The target is FAD assembly factor SdhE from Hyphomicrobiales.

Target sequence: MTSSQANLETARKRLTWRASHRGTRELDLVVGGFVRARATAMTVGEIAELEELLELPDDLLQAWLTKSAAVPPEQDSALLQDLLSYRP

Starting nanobody, numbered sequentially along the chain: EVQLVESGGGLVQPGGSLRLSCAASGRTSDINLYGWFRQAPGKGRELVASIDASSDDTYYPDSVEGRFTISRDNAKRMVYLQMNSLRAEDTAVYYCAAVVIDDLVIREEYWGQGTQVTVSS

Computed backbone of the complex, before any changes:
């Protein structure tokens, strides 16, 4: 296994672990489930993008998930839309 | 079984430093990642540092990058978190944690009891 492949495997494990510890039950279910379903197929870039999204405040992510606030166009991405539409 | 015991928490002024220690004992050979999480009142547990147990590859979220450093002494079975340039928003209970993950399924997860870090003038 190359260094790049080993780093990718570590990043997938870290993302799985991180995603299971969110600030609300709904985020735990959606984010944790999304990562569990998608992590083996995610590229290094997608993993990095998702980890950046997980640094956003949980109340903001929750508001987007429940549609109580709109996603600003400058923050909207295909990965974010996939996450927000995931049904656990 | 793995046991994790944290130490080193306390009260510190903004801009100050603390070093947290975590002693790991028991059957540690299967652990994939060690990490430090923190939890402020009313919030979820936030990963602030991780280290791969086999490669020593480290990760930090942007909120602490450049200020926090995770390290290990494998011979002593210790995990450390050096925290510099502390800010009021770093106030939290800090947990040492370890995980066994196989095929992206969490098999075992171990947590210390937590140590309080308070950054206040």
């Amino acid at each position: 296994m190359t260094s790049s492949q080993a780093n990718l495997e570590t990043a997938r494990k870290r993302l799985t672990w991180r995603a299971s510890h969110r600030g609300t039950r709904e985020l735990d279910l959606v984010v944790g489930g999304f990562v569990r379903a998608r992590a083996t197929a995610m590229t290094v870039g997608e993993i990095a993008e998702l980890e950046e999204l997980l640094e956003l405040p949980d109340d903001l992510l929750q508001a987007w998930l429940t549609k109580s606030a709109a996603v600003p166009p400058e923050q909207d991405s295909a990965l974010l839309q996939d996450l927000l539409s995931y049904r656990p | 079984e793995v046991q994790l015991v944290e130490s080193g928490g306390g009260l510190v002024q903004p801009g100050g430093s603390l070093r947290l220690s975590c002693a790991a004992s028991g059957r540690t050979s299967d652990i994939n990642l060690y990490g430090w999480f923190r939890q402020a009142p009313g919030k979820g547990r936030e990963l602030v540092a991780s280290i791969d147990a086999s490669s020593d590859d480290t990760y930090y979220p942007d909120s602490v990058e450049g200020r926090f450093t995770i390290s290990r002494d494998n011979a002593k079975r210790m995990v450390y978190l050096q925290m510099n340039s502390l800010r009021a928003e770093d106030t939290a209970v800090y947990y040492c944690a370890a995980v066994v993950i196989d095929d992206l399924v969490i098999r075992e997860e171990y947590w210390g009891q937590g140590t309080q870090v308070t950054v206040s003038s």

All structures and effects on binding were computed, not measured.

## Variant 1: L33M and A97V

Binder Leu33, in CDR1, lay against target Lys13, Arg14 and Trp17, and Ala97, in CDR3, touched Trp17. The pair was predicted to be deleterious. Both new residues kept those partners, but binder Leu47, Tyr59 and Pro61 lost contacts, suggesting a shifted fit.

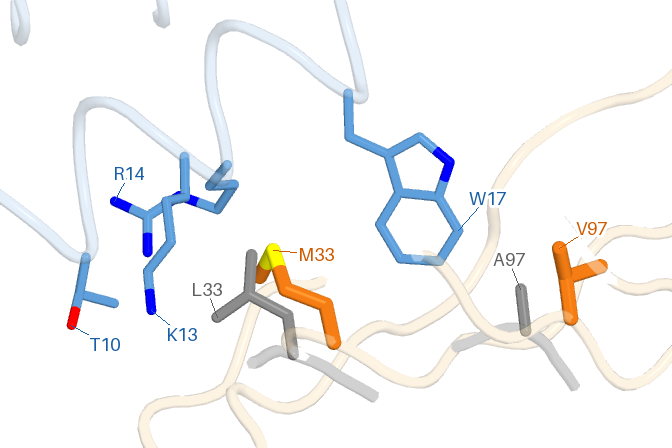
L33M and A97V near target Thr10, Lys13, Arg14 and Trp17, with old side chains gray, new ones orange and target residues blue. Dashes in these pictures mark polar contacts in a single prediction; the description keeps to bonds found in a majority of the models.

## Variant 2: L33F and D52E

Leu33 was replaced along with CDR2's Asp52, which hydrogen-bonded to target Thr10. This variant scored below the starting design. Glu52 kept the bond and Phe33 added contact with Thr10, so the contacts did not explain the loss.

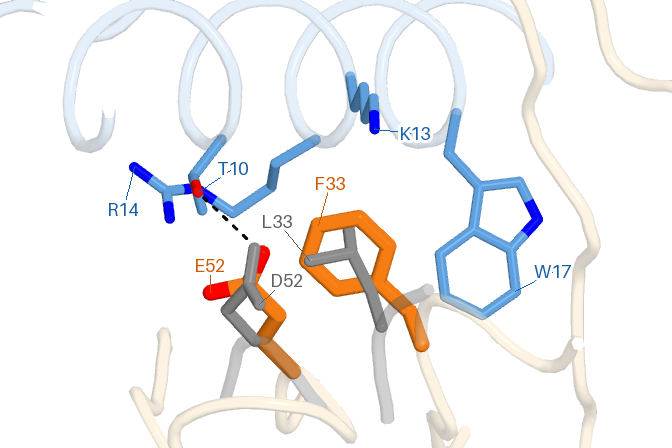
L33F and D52E near target Thr10, Lys13, Arg14 and Trp17.

## Variant 3: L33F

Alone, this edit put a ring in place of the leucine facing target Lys13, Arg14 and Trp17. The result was a predicted loss. Phe33 reached Thr10, but the same neighboring binder contacts disappeared as in variant 1, perhaps because these surroundings accommodated the ring poorly.

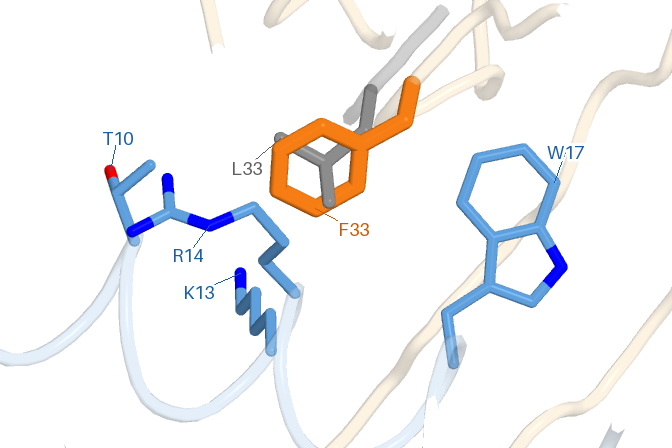
L33F near target Thr10, Lys13, Arg14 and Trp17.

## Variant 4: V99K

Binder Val99, in CDR3, rested on target Trp17. Lysine was predicted to be strongly deleterious, and the complex could not be modelled with confidence. A long, charged side chain probably suited this nonpolar contact poorly.

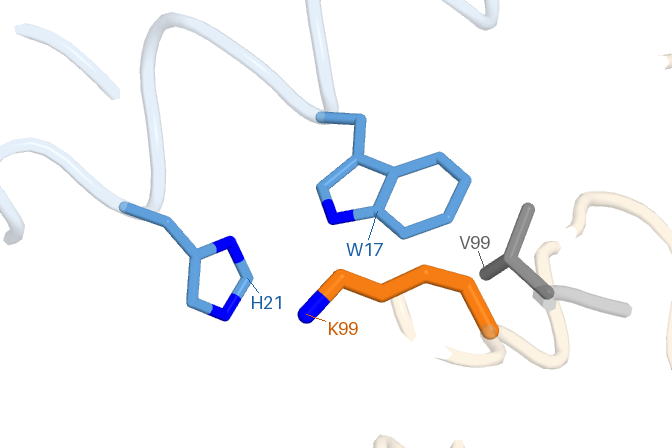
V99K near target Trp17 and His21.

## Variant 5: Y59I

Binder Tyr59, in CDR2, touched target Arg14, Arg18 and Glu51 and hydrogen-bonded to Arg18. Isoleucine scored far below it. Ile59 retained only Arg14, suggesting that a short, branched side chain could not replace a ring spanning the arginines.

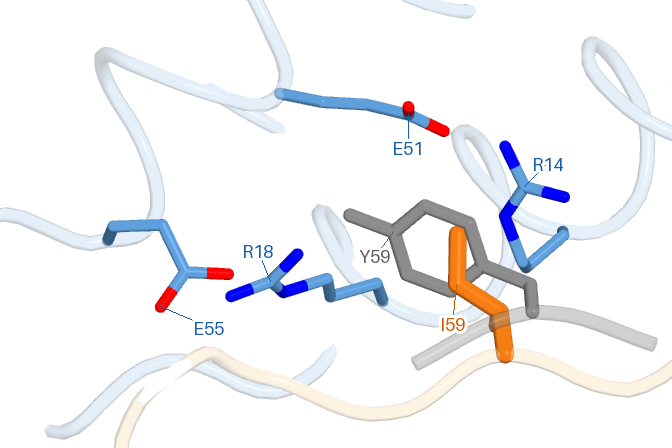
Y59I near target Arg14, Arg18, Glu51 and Glu55.

## Variant 6: D52Q and L104N

Binder Asp52 bonded to target Thr10, while Leu104, in CDR3, nestled against Arg12, Lys13 and Ala39. The variant was inferior by the score. Gln52 preserved the bond, but Asn104 kept only Ala39. Lost nonpolar packing was a plausible cause, although neither edit was tested alone.

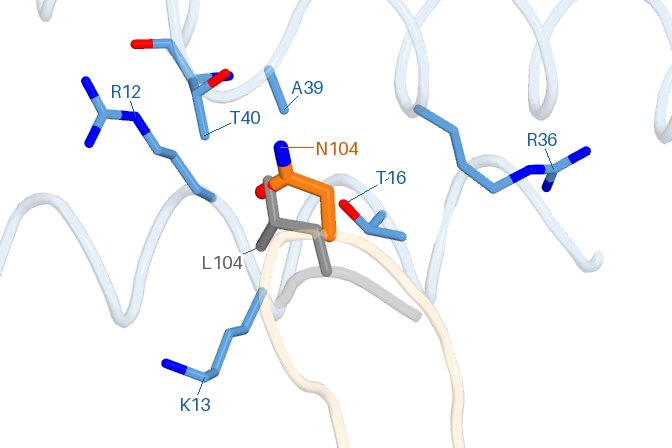
L104N near target Arg12, Lys13, Thr16, Arg36, Ala39 and Thr40.

## Variant 7: A97M

The methyl group of binder Ala97 sat against target Trp17. Methionine brought a large predicted loss. It still touched Trp17, but binder Glu109 lost its hydrogen bond to that residue, which suggested crowding.

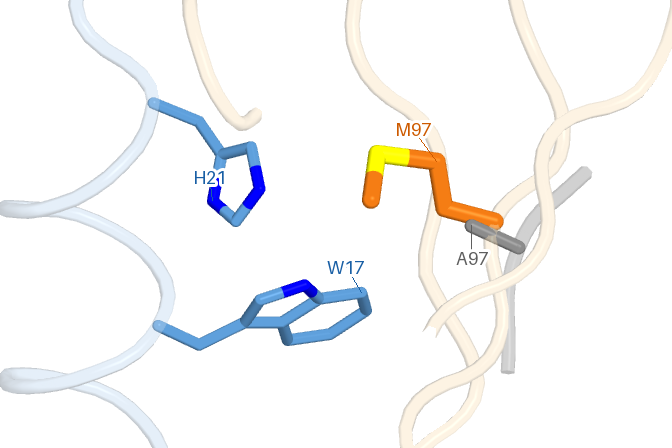
A97M near target Trp17 and His21.

## Variant 8: Y59W

This edit enlarged the binder ring that met target Arg14, Arg18 and Glu51. It was predicted to be beneficial and became the running best. Trp59 lay against both arginines, without the Arg18 hydrogen bond or the Glu51 contact. Taken with Y59I, this suggested that a broad aromatic face, well suited to arginine's flat, charged end, mattered more than the hydroxyl.

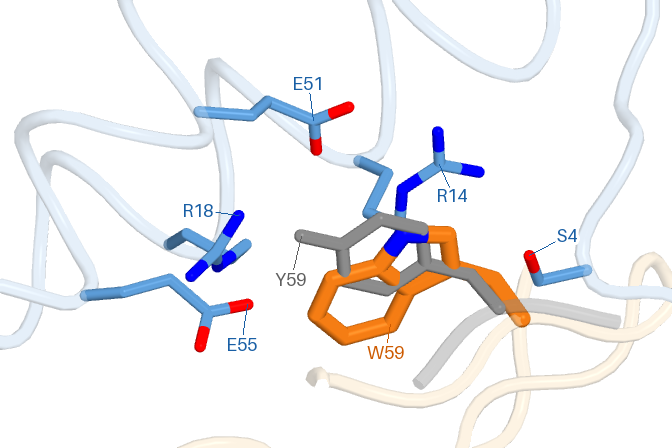
Y59W near target Ser4, Arg14, Arg18, Glu51 and Glu55.

## Variant 9: T58V and A98V

Binder Thr58, in CDR2, had no lasting target contact, and Ala98, in CDR3, only grazed target Trp17. The pair was predicted to be neutral and was not kept. Neither valine engaged the target further, consistent with peripheral positions.

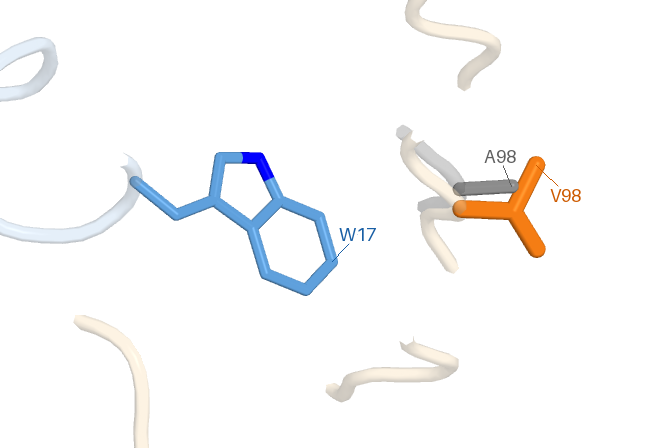
A98V near target Trp17.

## Variant 10: N32D and A98L

Binder Asn32, in CDR1, brushed target Lys13, as Ala98 did Trp17. The variant scored above the running best and replaced it. Asp32 settled against Lys13 and formed a salt bridge, whereas Leu98 remained marginal. Charge pairing was the likelier explanation, but the edits were not separated.

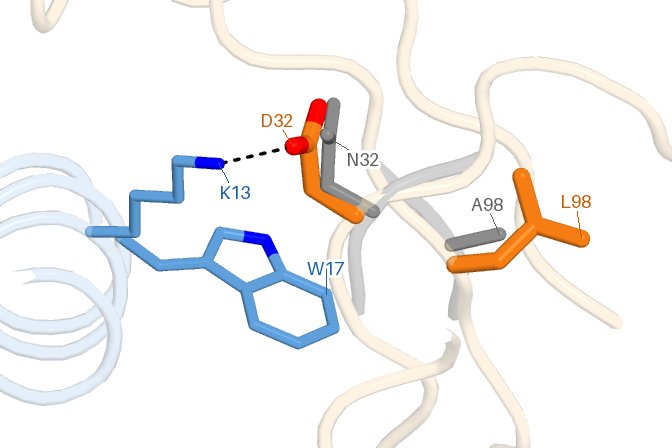
N32D and A98L near target Lys13 and Trp17.

## Variant 11: Y34W and D56I

Binder Tyr34, in CDR1, scarcely met target Trp17, and Asp56, in CDR2, had no consistent partner. The variant scored about level with the running best and was dropped. Neither new residue added contact, and binder Asp52 lost its bond to target Thr10, hinting that this bond was dispensable.

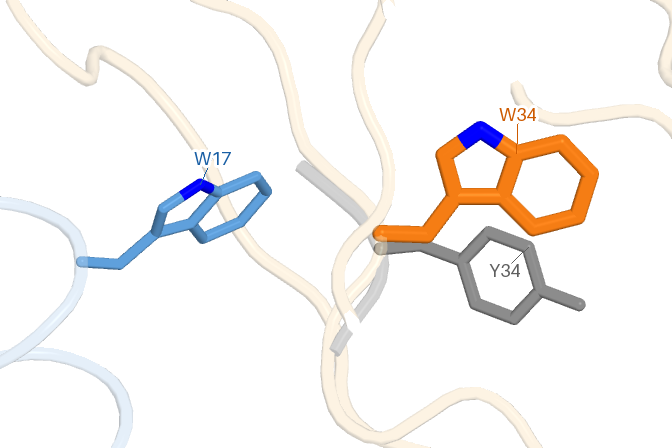
Y34W near target Trp17.

## Variant 12: L33F and S55D

Binder Leu33 still faced target Lys13, Arg14 and Trp17, while Ser55, in CDR2, skimmed Thr10. Together the edits were predicted to be neutral and were not retained. Phe33 reached Thr10, but Asp55 had no stable contact and binder Asp52 packed less against Thr10, so the changes may have offset one another.

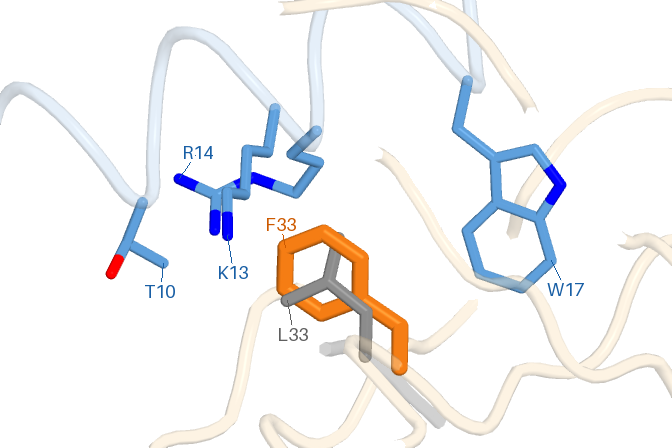
L33F near target Thr10, Lys13, Arg14 and Trp17.

## Variant 13: L33F

The leucine against target Lys13, Arg14 and Trp17 was again replaced alone, now alongside Asp32, Trp59 and Leu98. There was essentially no predicted change, and the running best stood. Phe33 added Thr10, and binder Leu47 reached Trp17. An edit that had been deleterious in variant 3 was now tolerated, so its effect apparently depended on the surrounding residues.

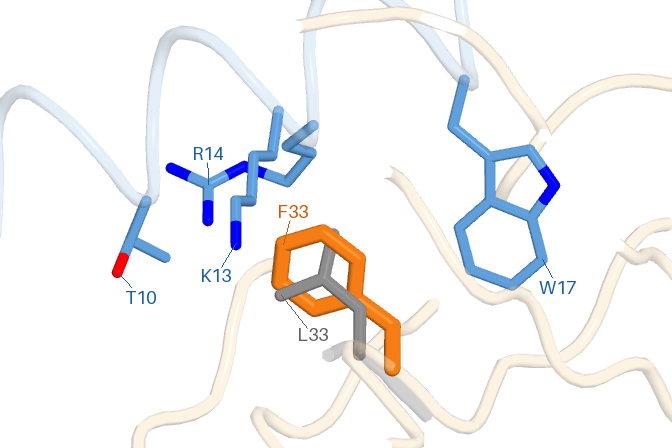
L33F near target Thr10, Lys13, Arg14 and Trp17.

## Variant 14: L33F and Y34V

The same leucine was changed together with adjacent Tyr34, which made only glancing contact with target Trp17. The pair was superior by the score and became the running best. Phe33 covered Thr10, Lys13, Arg14 and Trp17, and binder framework Arg45 gained a backbone hydrogen bond to target His21.

Because L33F alone had been neutral, the gain appeared to need Y34V, either by itself or in combination. Val34 hardly touched the target, so it may have acted by letting the loop settle differently.

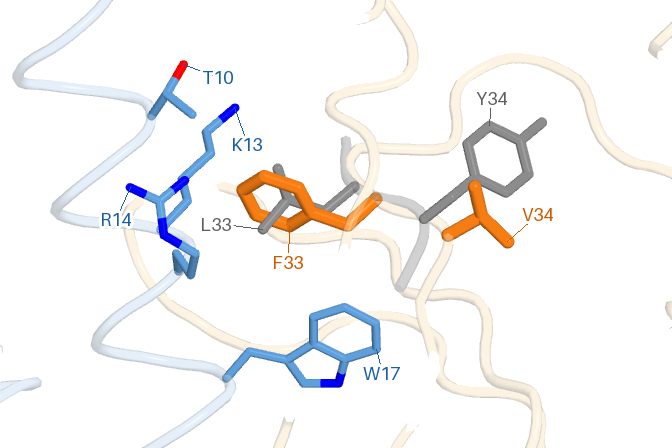
L33F and Y34V near target Thr10, Lys13, Arg14 and Trp17.

## Variant 15: E109Y

Binder Glu109, in CDR3, hydrogen-bonded to target Trp17 and His21. Tyrosine was far inferior by the score and yielded no reliable model of the complex. A carboxylate can accept hydrogen bonds from both rings, an arrangement that bulky tyrosine probably could not reproduce.

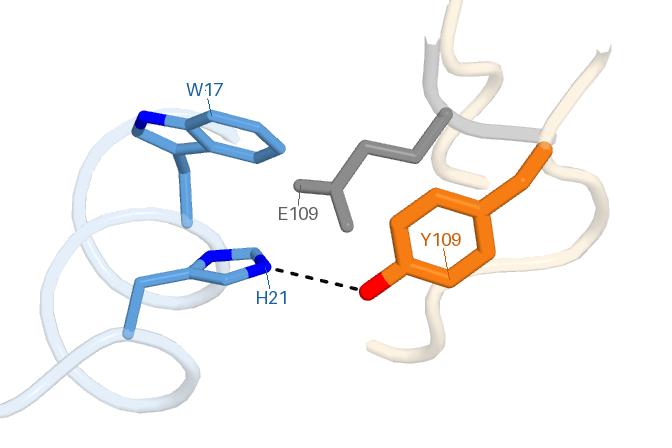
E109Y near target Trp17 and His21.

## Variant 16: F33N

Binder Phe33 spanned target Thr10, Lys13, Arg14 and Trp17. A large predicted loss followed its replacement. Asn33 held only Trp17, and binder Arg45 lost its backbone bond. The small, polar amide was probably unable to cover the nonpolar stems of the target's lysine and arginine.

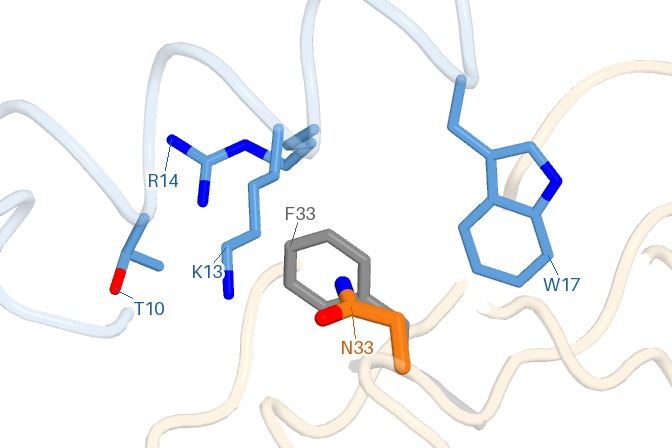
F33N near target Thr10, Lys13, Arg14 and Trp17.

## Variant 17: A97M

Binder Ala97 still abutted target Trp17 when methionine was tried in the newer background. The variant scored far below the running best. Met97 also reached His21, but the Glu109 bond to Trp17 broke again and the Arg45 bond to His21 vanished. Extra contact apparently could not make up for disrupted hydrogen bonds.

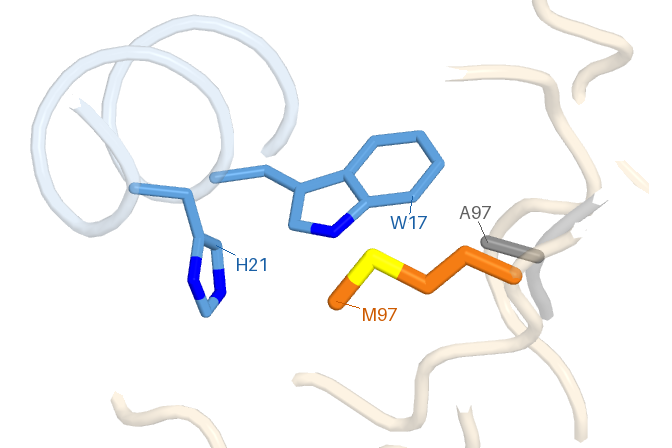
A97M near target Trp17 and His21.

## Variant 18: F33N and L98G

Binder Phe33 covered target Thr10, Lys13, Arg14 and Trp17, while Leu98 lay at the edge of Trp17. The pair was predicted to be strongly deleterious. Asn33 again kept only Trp17, and binder Asp32 stopped packing against Lys13. F33N alone had caused a large loss, so any effect of Gly98 remained unclear.

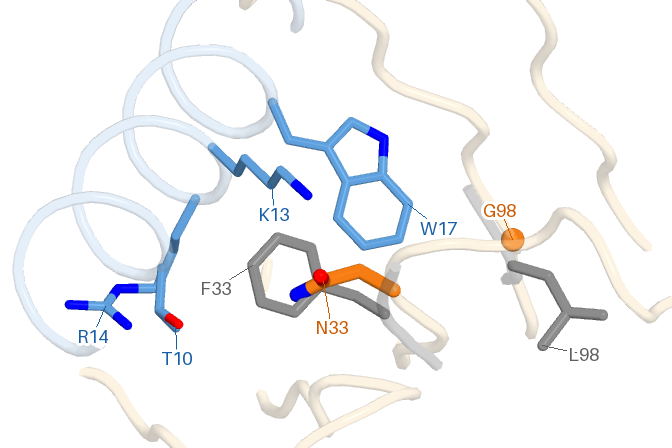
F33N and L98G near target Thr10, Lys13, Arg14 and Trp17.

## Variant 19: I101E and L104N

In CDR3, binder Ile101 leaned on target Lys13, and Leu104 on Arg12, Lys13 and Ala39. The predicted loss was large. Neither replacement maintained a target contact, and Glu101 formed no salt bridge with Lys13. This part of the loop probably needed nonpolar packing, although each edit's share was unknown.

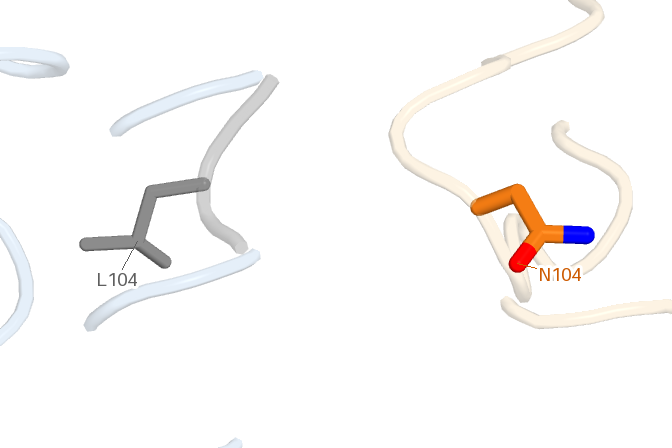
L104N with the old binder overlaid on the new pose, where no target residue is close enough to be drawn.

## The final design

Variant 14 was the overall best, carrying N32D, L33F, Y34V, Y59W and A98L. It scored far above the starting design, and its interface was modelled with confidence.

Final sequence: EVQLVESGGGLVQPGGSLRLSCAASGRTSDIDFVGWFRQAPGKGRELVASIDASSDDTWYPDSVEGRFTISRDNAKRMVYLQMNSLRAEDTAVYYCALVVIDDLVIREEYWGQGTQVTVSS

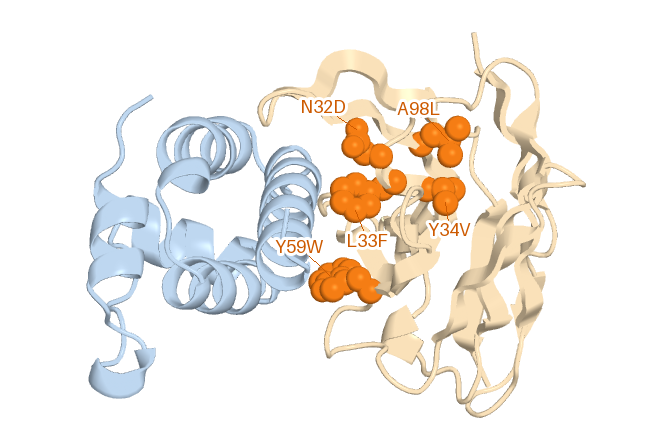
The final complex, with the target pale blue, the binder pale orange and side chains that differ from the start as orange spheres.

## What the predictions favored

The interface centered on the target helix bearing Lys13, Arg14, Trp17 and Arg18, and on His21 just beyond it. Around Trp17, the predictions favored a small alanine at binder position 97, a nonpolar valine at 99 and a glutamate at 109 bonding to both Trp17 and His21. Binder Phe37, Leu47, Ile106 and Trp111, never varied, completed the packing around those rings.

The target's basic residues were largely met by aromatic and aliphatic side chains: tryptophan at binder position 59, leucine at 33 or phenylalanine when paired with Val34, and Ile101 and Leu104 in CDR3. An aspartate at 32, paired with target Lys13, accompanied a predicted gain.

The predictions argued against bulk at 97, lysine at 99, tyrosine at 109, losing the ring at 59, and polar replacements at 33 or in the 101 and 104 pair. Added contact was favored only in some surroundings, and not where it cost the hydrogen bonds to target Trp17 and His21.